# An antibody Fv against the G39P N-terminal domain-containing protein

The target is the replicative helicase inhibitor G39P N-terminal domain-containing protein from Bacillaceae.

Target sequence: MNKKEIYTLMVLIEAYYEKFQFDQYKLDSWHVVLRKYSFERAHENLLEFVAHSPNPPKISDLFNNSSGGRYIPRIYEIDMTAGED

Starting binder, with its heavy chain (HC) and light chain (LC) each numbered sequentially: VH: DVQLQESGPSLVKPSQTLSLTCSVTGDSITSDDWSWIRKFPGNRLEYMGYVTSDGETYYNPSLKSRISITRDTSKNQYYLDLNSVTTEDTATYYCANANGAYWGQGTLVTVSA VL: DIVLTQSPATLSVTPGNSVSLSCRASQSVGAVLHWYQQKSHESPRLLIKAAKIRLSGIPSRFSGSGSGTDFTLSINSVETEDFGMYFCQQLGYTNDTFGGGTKLEIK

A model of the two together, with the target as the first chain:
């Protein structure tokens, strides 16, 4: 996903969850993780997630994760180091 | 504080290329996605397209054969080229970051013989 | 393409009265709908994101509602500074569209 697509995804999350807020810093942080993920897939995962959770998703909730043998994103790969990896 | 400023000719002849520059200050253009929007006479807005932080481009399908958005990261500028213009391309052109938080003042471009 | 139809095209109001502006989509947009204000000689200013979320610094007299295809911007007790154009925008993957606008003018 590019930053425009992540913005759209975050706006959708705000629409479902009043407590969810984001700024450019949070958007940029999500972009590091979600750069190579499909917007369409993340959107489908969000719609499935909102049916089951009263709380906003974390980044990991937007992937097909391992509770059924699905991919779990390696959050530490974004580790917040300055410009590495 | 991010600021955007459009520049370019105010008058373009039919069949020529309309070329505009957006100068960005207060942030690097490699840190965001950047768009062009235009407002026709009669107040209709059209989203034209955008360039990503990685330099990829996405265009409104209605313009895809005529539009090019490019950038020069060393000058912190991005550009609109619209080929083969007609009088129907007369509009106020805006540059903006892709999420609509920051807009330029807009520049009126008239296409007339 | 998703067509956004705004109504009325022009709305005349006496300051202090309240108004509602309509935006209707040709198909469901979920909640990814924004409201902009554009005053004369200014660029558009984002007021409401995601149909109902007011941006920081936007007066509380502005509120948004709706989902799916029918959306409303409400302005309670219109002030003289509120006159101008109002646009809705839907965010698509690669093809965003805008409504035709509503002009809010003094009666």
């Amino acid at each position: 996903m590019n930053k425009k697509e992540i913005y759209t995804l975050m706006v959708l999350i705000e629409a479902y969850y009043e407590k969810f807020q984001f700024d450019q810093y949070k958007l940029d942080s999500w972009h590091v993780v979600l750069r190579k993920y499909s917007f369409e897939r993340a959107h489908e995962n969000l719609l499935e997630f909102v049916a089951h959770s009263p709380n906003p998703p974390k980044i990991s909730d937007l992937f097909n994760n391992s509770s059924g043998g699905r991919y779990i994103p390696r959050i530490y790969e974004i580790d917040m180091t300055a410009g590495e990896d | 504080d991010v600021q955007l400023q459009e520049s370019g000719p105010s008058l373009v002849k039919p069949s020529q290329t309309l070329s505009l520059t957006c100068s960005v200050t207060g942030d690097s253009i490699t840190s965001d996605d950047w768009s062009w929007i235009r407002k026709f006479p009669g107040n209709r807005l059209e989203y034209m397209g955008y360039v990503t932080s990685d330099g990829e481009t996405y265009y409104n399908p209605s313009l895809k054969s005529r539009i090019s958005i490019t950038r020069d990261t060393s000058k912190n500028q991005y550009y609109l080229d619209l080929n083969s213009v007609t009088t129907e391309d007369t509009a106020t052109y805006y540059c903006a970051n892709a999420n609509g938080a920051y807009w330029g003042q807009g520049t009126l471009v008239t296409v007339s013989a | 393409d998703i067509v956004l139809t705004q109504s009325p095209a022009t709305l005349s109001v006496t300051p202090g009265n309240s108004v509602s502006l309509s935006c209707r989509a040709s198909q469901s947009v979920g909640a990814v709908l924004h409201w902009y204000q554009q005053k004369s000689h200014e660029s558009p200013r984002l007021l409401i994101k995601a149909a109902k979320i007011r941006l920081s610094g936007i007066p509380s007299r502005f509120s948004g509602s709706g989902s799916g295809t029918d959306f409303t911007l409400s302005i309670n007790s219109v002030e003289t500074e509120d006159f101008g154009m109002y646009f809705c925008q839907q965010l698509g993957y690669t093809n965003d569209t805008f409504g035709g606008g509503t002009k809010l003018e003094i009666k």

Nothing here is measured in the lab: structures and outcomes alike are computed predictions.

## The light-chain loops around target A15

The first candidate makes three LC substitutions: A to L at position 31, K to H at 52 and G to L at 92. Relative to the start, they strengthen the predicted association and are carried forward. LC A31 and K52 only graze target A15, whereas LC L31 rests against target Y16 and LC H52 against A15. LC L92 just reaches target F39 and H43. Added nonpolar contact may outweigh the packing lost at LC H34 and L91.

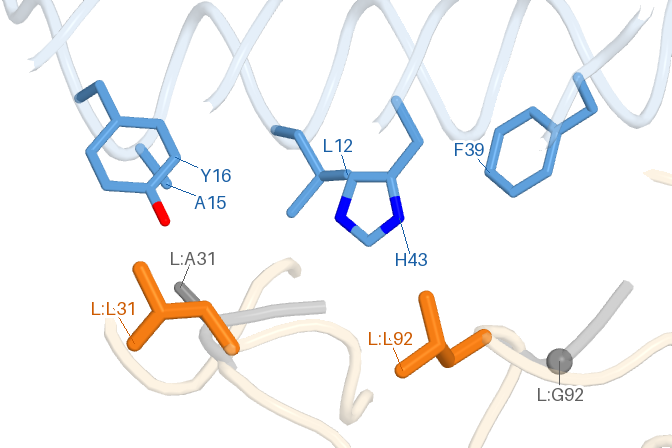
LC A to L at 31 and G to L at 92 near target Y16, F39 and H43, with old side chains gray, new ones orange and target residues blue. Only one of the repeated predictions is pictured each time, with dashes for its possible hydrogen bonds; the description keeps to bonds found in a majority of the models.

Following S to L at HC position 31 and H to I at LC 52, predicted binding is about unchanged, so neither is kept. The hydrogen bond to target K3 survives, as it uses the backbone of HC 31. LC I52 only brushes target A15.

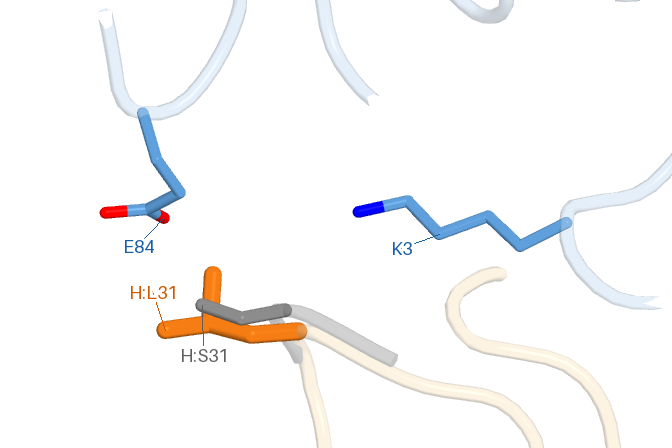
HC S to L at 31, with target K3 and E84.

Introduced together, Y to N at HC position 58 and A to M at LC 50 are a large setback for predicted binding. Beforehand, HC Y58 skims target N2 and LC A50 sits against target V11. Methionine may be too bulky there, but the candidate cannot be placed reliably, so its contacts are unknown.

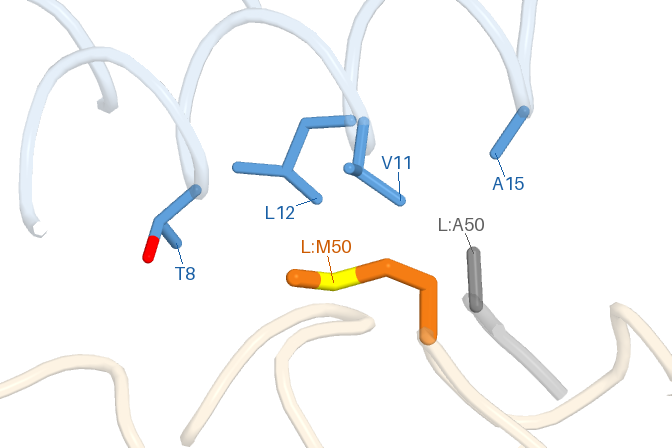
LC A to M at 50, with target T8, V11, L12 and A15.

## Polar contacts at target K3, E14 and R35

Relative to the best design so far, D to L at both HC positions 33 and 54 greatly weakens the predicted association. HC D33 hydrogen-bonds to the backbone of target K3 and K4, and HC D54 forms a salt bridge with target R35. Leucine can do neither, which may explain why no dependable complex emerges.

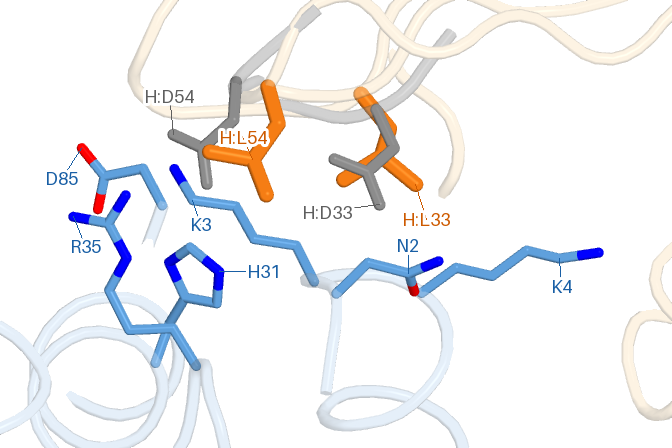
HC D to L at 33 and 54, with target K3, K4 and R35.

Following D to V at HC position 33, K to V at LC 49 and I to N at LC 53, modelled binding is severely impaired. The pose is uncertain, but valine can replace neither the hydrogen bonds of HC D33 nor the salt bridge from framework residue LC K49 to target E14. Polar asparagine may also pack less well than LC I53 against target E14 and A15.

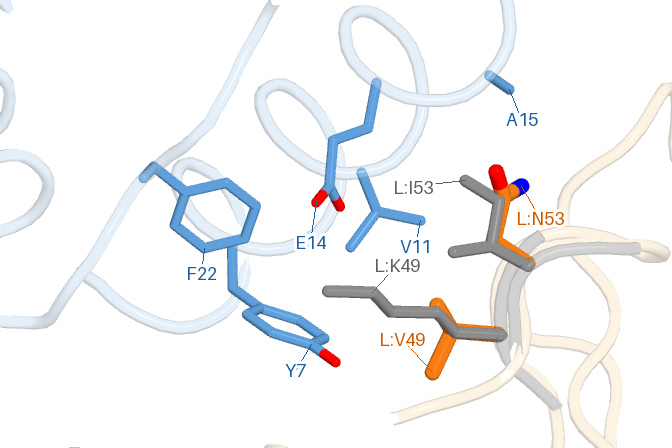
LC K to V at 49 and I to N at 53, overlaid on the earlier pose beside target V11, E14 and A15.

Together, T to N at HC position 52, D to Y at HC 54 and H to V at LC 52 are a major setback for predicted binding. The original residues meet target N2, R35 and A15 respectively, and the new contacts cannot be assigned. Losing the R35 salt bridge is again a plausible contributor.

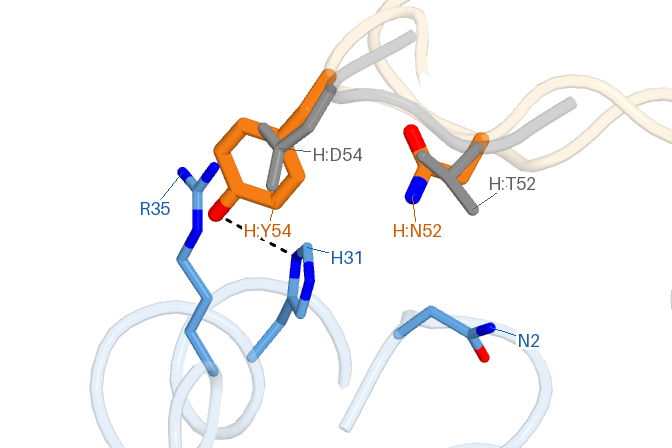
HC T to N at 52 and D to Y at 54, with target N2, H31 and R35.

## The helices bearing target A15 and H43

Relative to the best design so far, the LC substitutions G to H at position 30, I to L at 53 and Y to K at 93 strengthen the modelled association, and all are kept. LC H30 lies against target H43, where glycine has no steady contact. LC L53 retains the packing on target E14 and A15, and neither residue at LC 93 steadily engages the target. The histidine may explain the gain, but it is not tested alone.

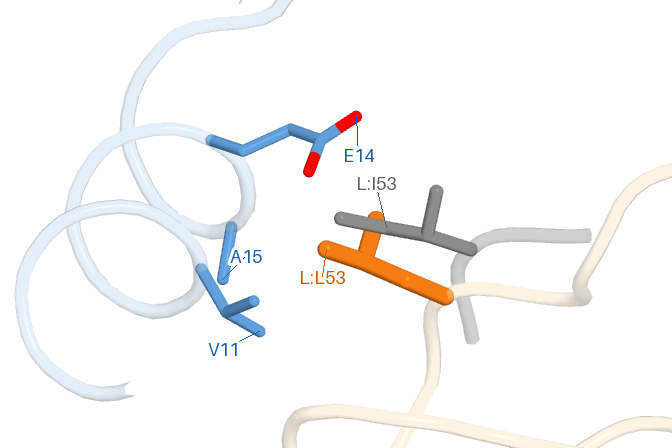
LC I to L at 53, with target V11, E14 and A15.

## Around target N2 and K4

Following Y to K at HC position 50, Y to W at HC 58 and D to L at LC 96, predicted binding is greatly impaired, with no trustworthy pose. HC Y50 hydrogen-bonds to target N2 and packs against N2 and K4, while LC D96 pairs with the charge of K4. Removing that acid and adding a nearby lysine probably makes the site inhospitable to K4.

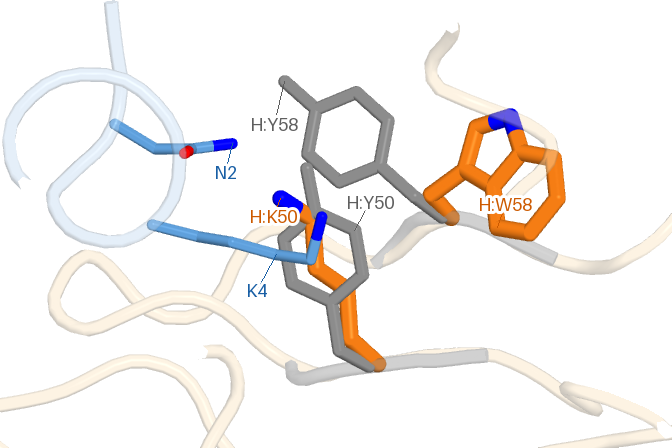
HC Y to K at 50 and Y to W at 58, overlaid on the earlier pose beside target N2 and K4.

In combination, Y to F at HC position 50, S to R at HC 53 and L to P at LC 31 are a large setback for computed binding. The placement is unreliable, and each could contribute. Phenylalanine lacks tyrosine's hydrogen-bonding hydroxyl, arginine brings bulk and positive charge beside target K3, and proline may forfeit the contact with target Y16.

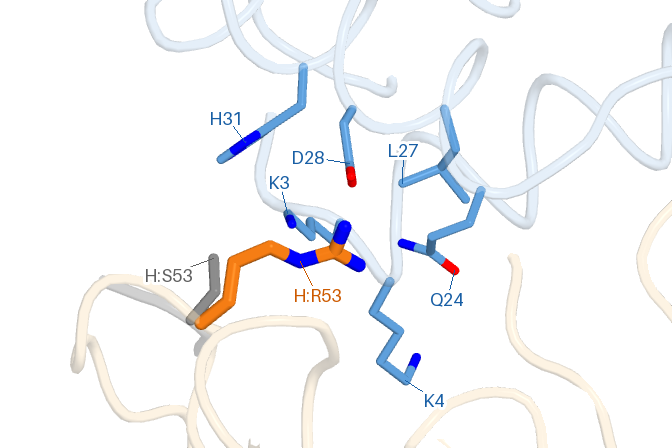
HC S to R at 53, overlaid on the earlier pose near target K3, D28 and H31.

Against the best design so far, S to N at HC position 31, Y to N at HC 50 and L to I at LC 31 sharply weaken the predicted association. HC N31 keeps the backbone bond to target K3, and LC I31 packs against target L12 and Y16. HC N50, however, loses target N2 and scarcely reaches K4, making the missing tyrosine the likeliest cause.

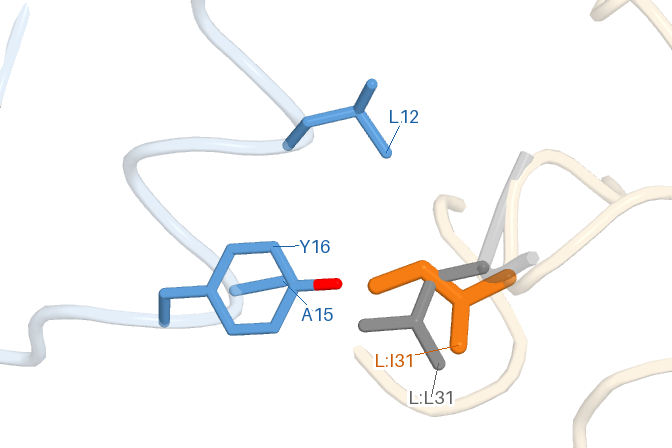
LC L to I at 31, with target L12, A15 and Y16.

## The helix face at target Y7, T8 and L12

Following V to A at LC position 32, the complex shows improved predicted binding, and alanine is kept. It still contacts target L12, and LC H52 gains a hydrogen bond to the backbone of target A15. The smaller side chain may let the light chain settle closer.

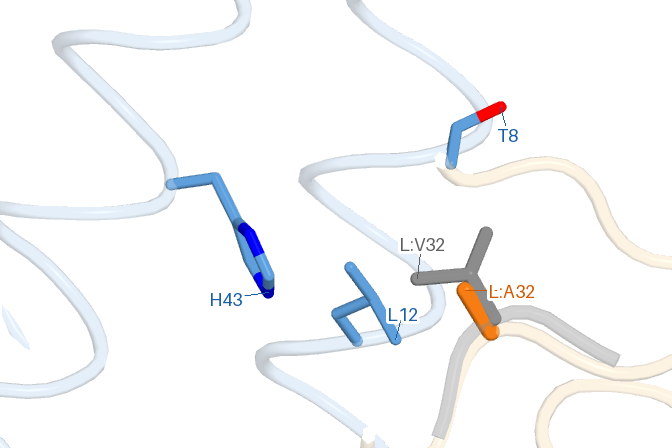
LC V to A at 32, with target T8, L12 and H43.

Introduced alone, N to P at HC position 99 is roughly neutral for predicted binding and is not retained. Both residues lean on target Y7, suggesting that this contact does not need asparagine's amide.

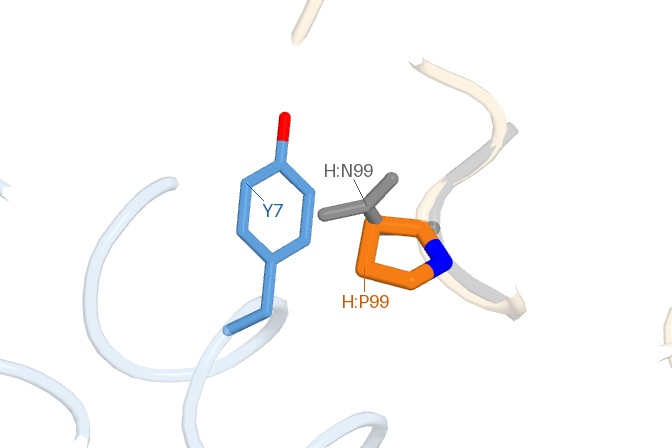
HC N to P at 99, with target Y7.

Relative to the best design so far, A to V at HC position 101 and L to P at LC 91 strengthen the predicted association, and both go forward. LC P91 packs against target T8, which leucine only grazes. HC V101 lightly touches target Y7, and HC Y47 regains its starting contact with target K4. A closer overall fit seems plausible, though neither substitution can be credited separately.

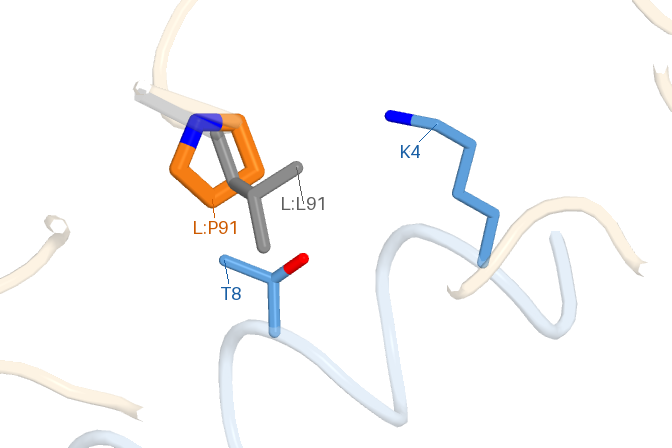
LC L to P at 91, with target K4 and T8.

## The loops near target K4 and Y7

Following E to D at HC position 56 and N to S at HC 99, modelled binding is essentially unchanged, and neither is kept. Neither acid at HC 56 has a steady target partner, and serine preserves the contact with target Y7.

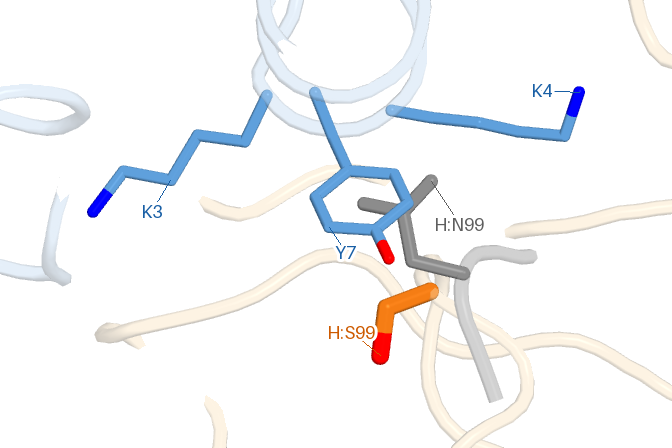
HC N to S at 99, with target K3, K4 and Y7.

Combined with T to E at LC position 94, those same two substitutions are a setback for predicted binding. Comparison with the previous candidate implicates LC E94. The contacts do not explain why, since neither residue at LC 94 steadily touches the target.

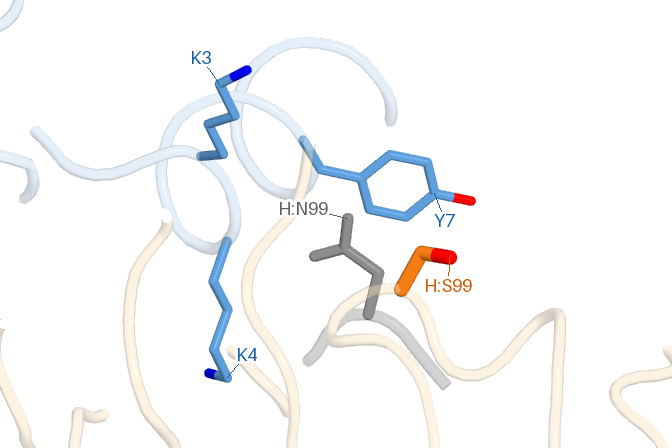
HC N to S at 99 in this candidate, beside target K3, K4 and Y7.

Relative to the best design so far, N to S at HC position 99 and T to E at LC 94 greatly weaken the predicted association. HC S99 still meets target Y7, and LC E94 still lacks a partner. Aspartate at HC 56 thus seems to soften the previous candidate's loss, for no visible reason.

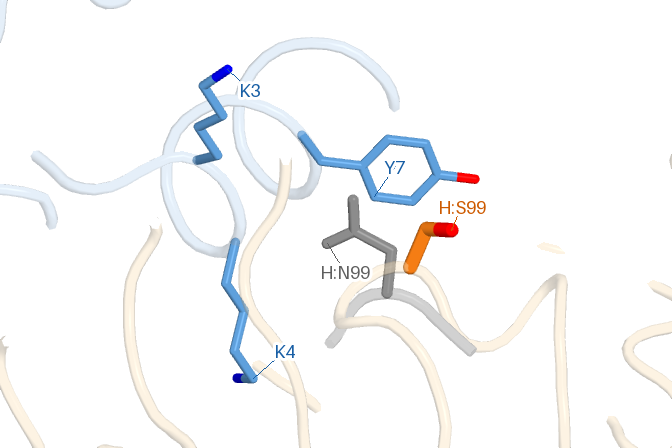
Target K3, K4 and Y7 around HC N to S at 99.

Following D to N at LC position 96, predicted binding is severely impaired, and the binder has no reliable placement. Asparagine is close to aspartate in shape but uncharged, so this lone substitution points strongly to the salt bridge with target K4.

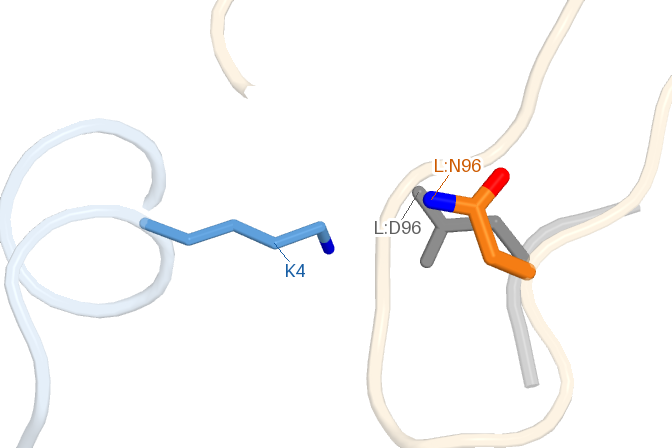
LC D to N at 96, overlaid on the earlier pose beside target K4.

## The whole interface

The best design overall carries HC V101 and LC H30, L31, A32, H52, L53, P91, L92 and K93. Its interface is confidently modelled, and its predicted binding is far better than the start's.

Final sequence: VH: DVQLQESGPSLVKPSQTLSLTCSVTGDSITSDDWSWIRKFPGNRLEYMGYVTSDGETYYNPSLKSRISITRDTSKNQYYLDLNSVTTEDTATYYCANANGVYWGQGTLVTVSA VL: DIVLTQSPATLSVTPGNSVSLSCRASQSVHLALHWYQQKSHESPRLLIKAAHLRLSGIPSRFSGSGSGTDFTLSINSVETEDFGMYFCQQPLKTNDTFGGGTKLEIK

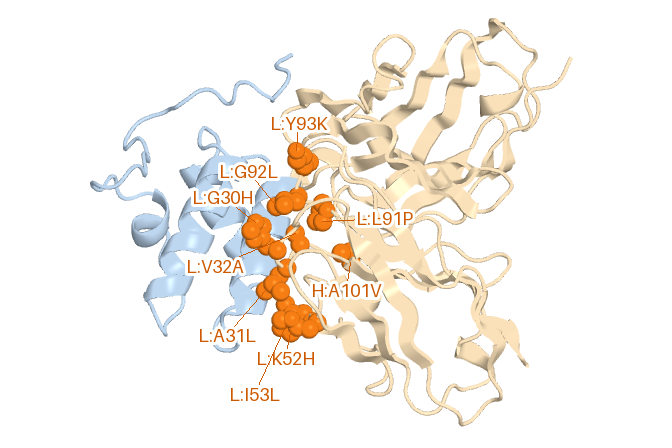
The final complex, with the target pale blue, the binder pale orange and side chains that differ from the start as orange spheres.

The predictions favor polar partners around the target's N-terminus. The clearest case is an acid at LC 96 for target K4. Combined substitutions also support tyrosine at HC 50 for target N2 and K4, aspartate at HC 33 for the target backbone, aspartate at HC 54 for target R35, and lysine at LC 49 for target E14.

Along the helices, they favor close packing: alanine at LC 32 and probably LC 50 and, as parts of groups, histidine at LC 30 and 52, leucine at LC 31, 53 and 92, and proline at LC 91. HC 31 and 99 appear tolerant. They disfavor replacing the interface acids with neutral residues, giving up HC Y50, and placing glutamate at LC 94.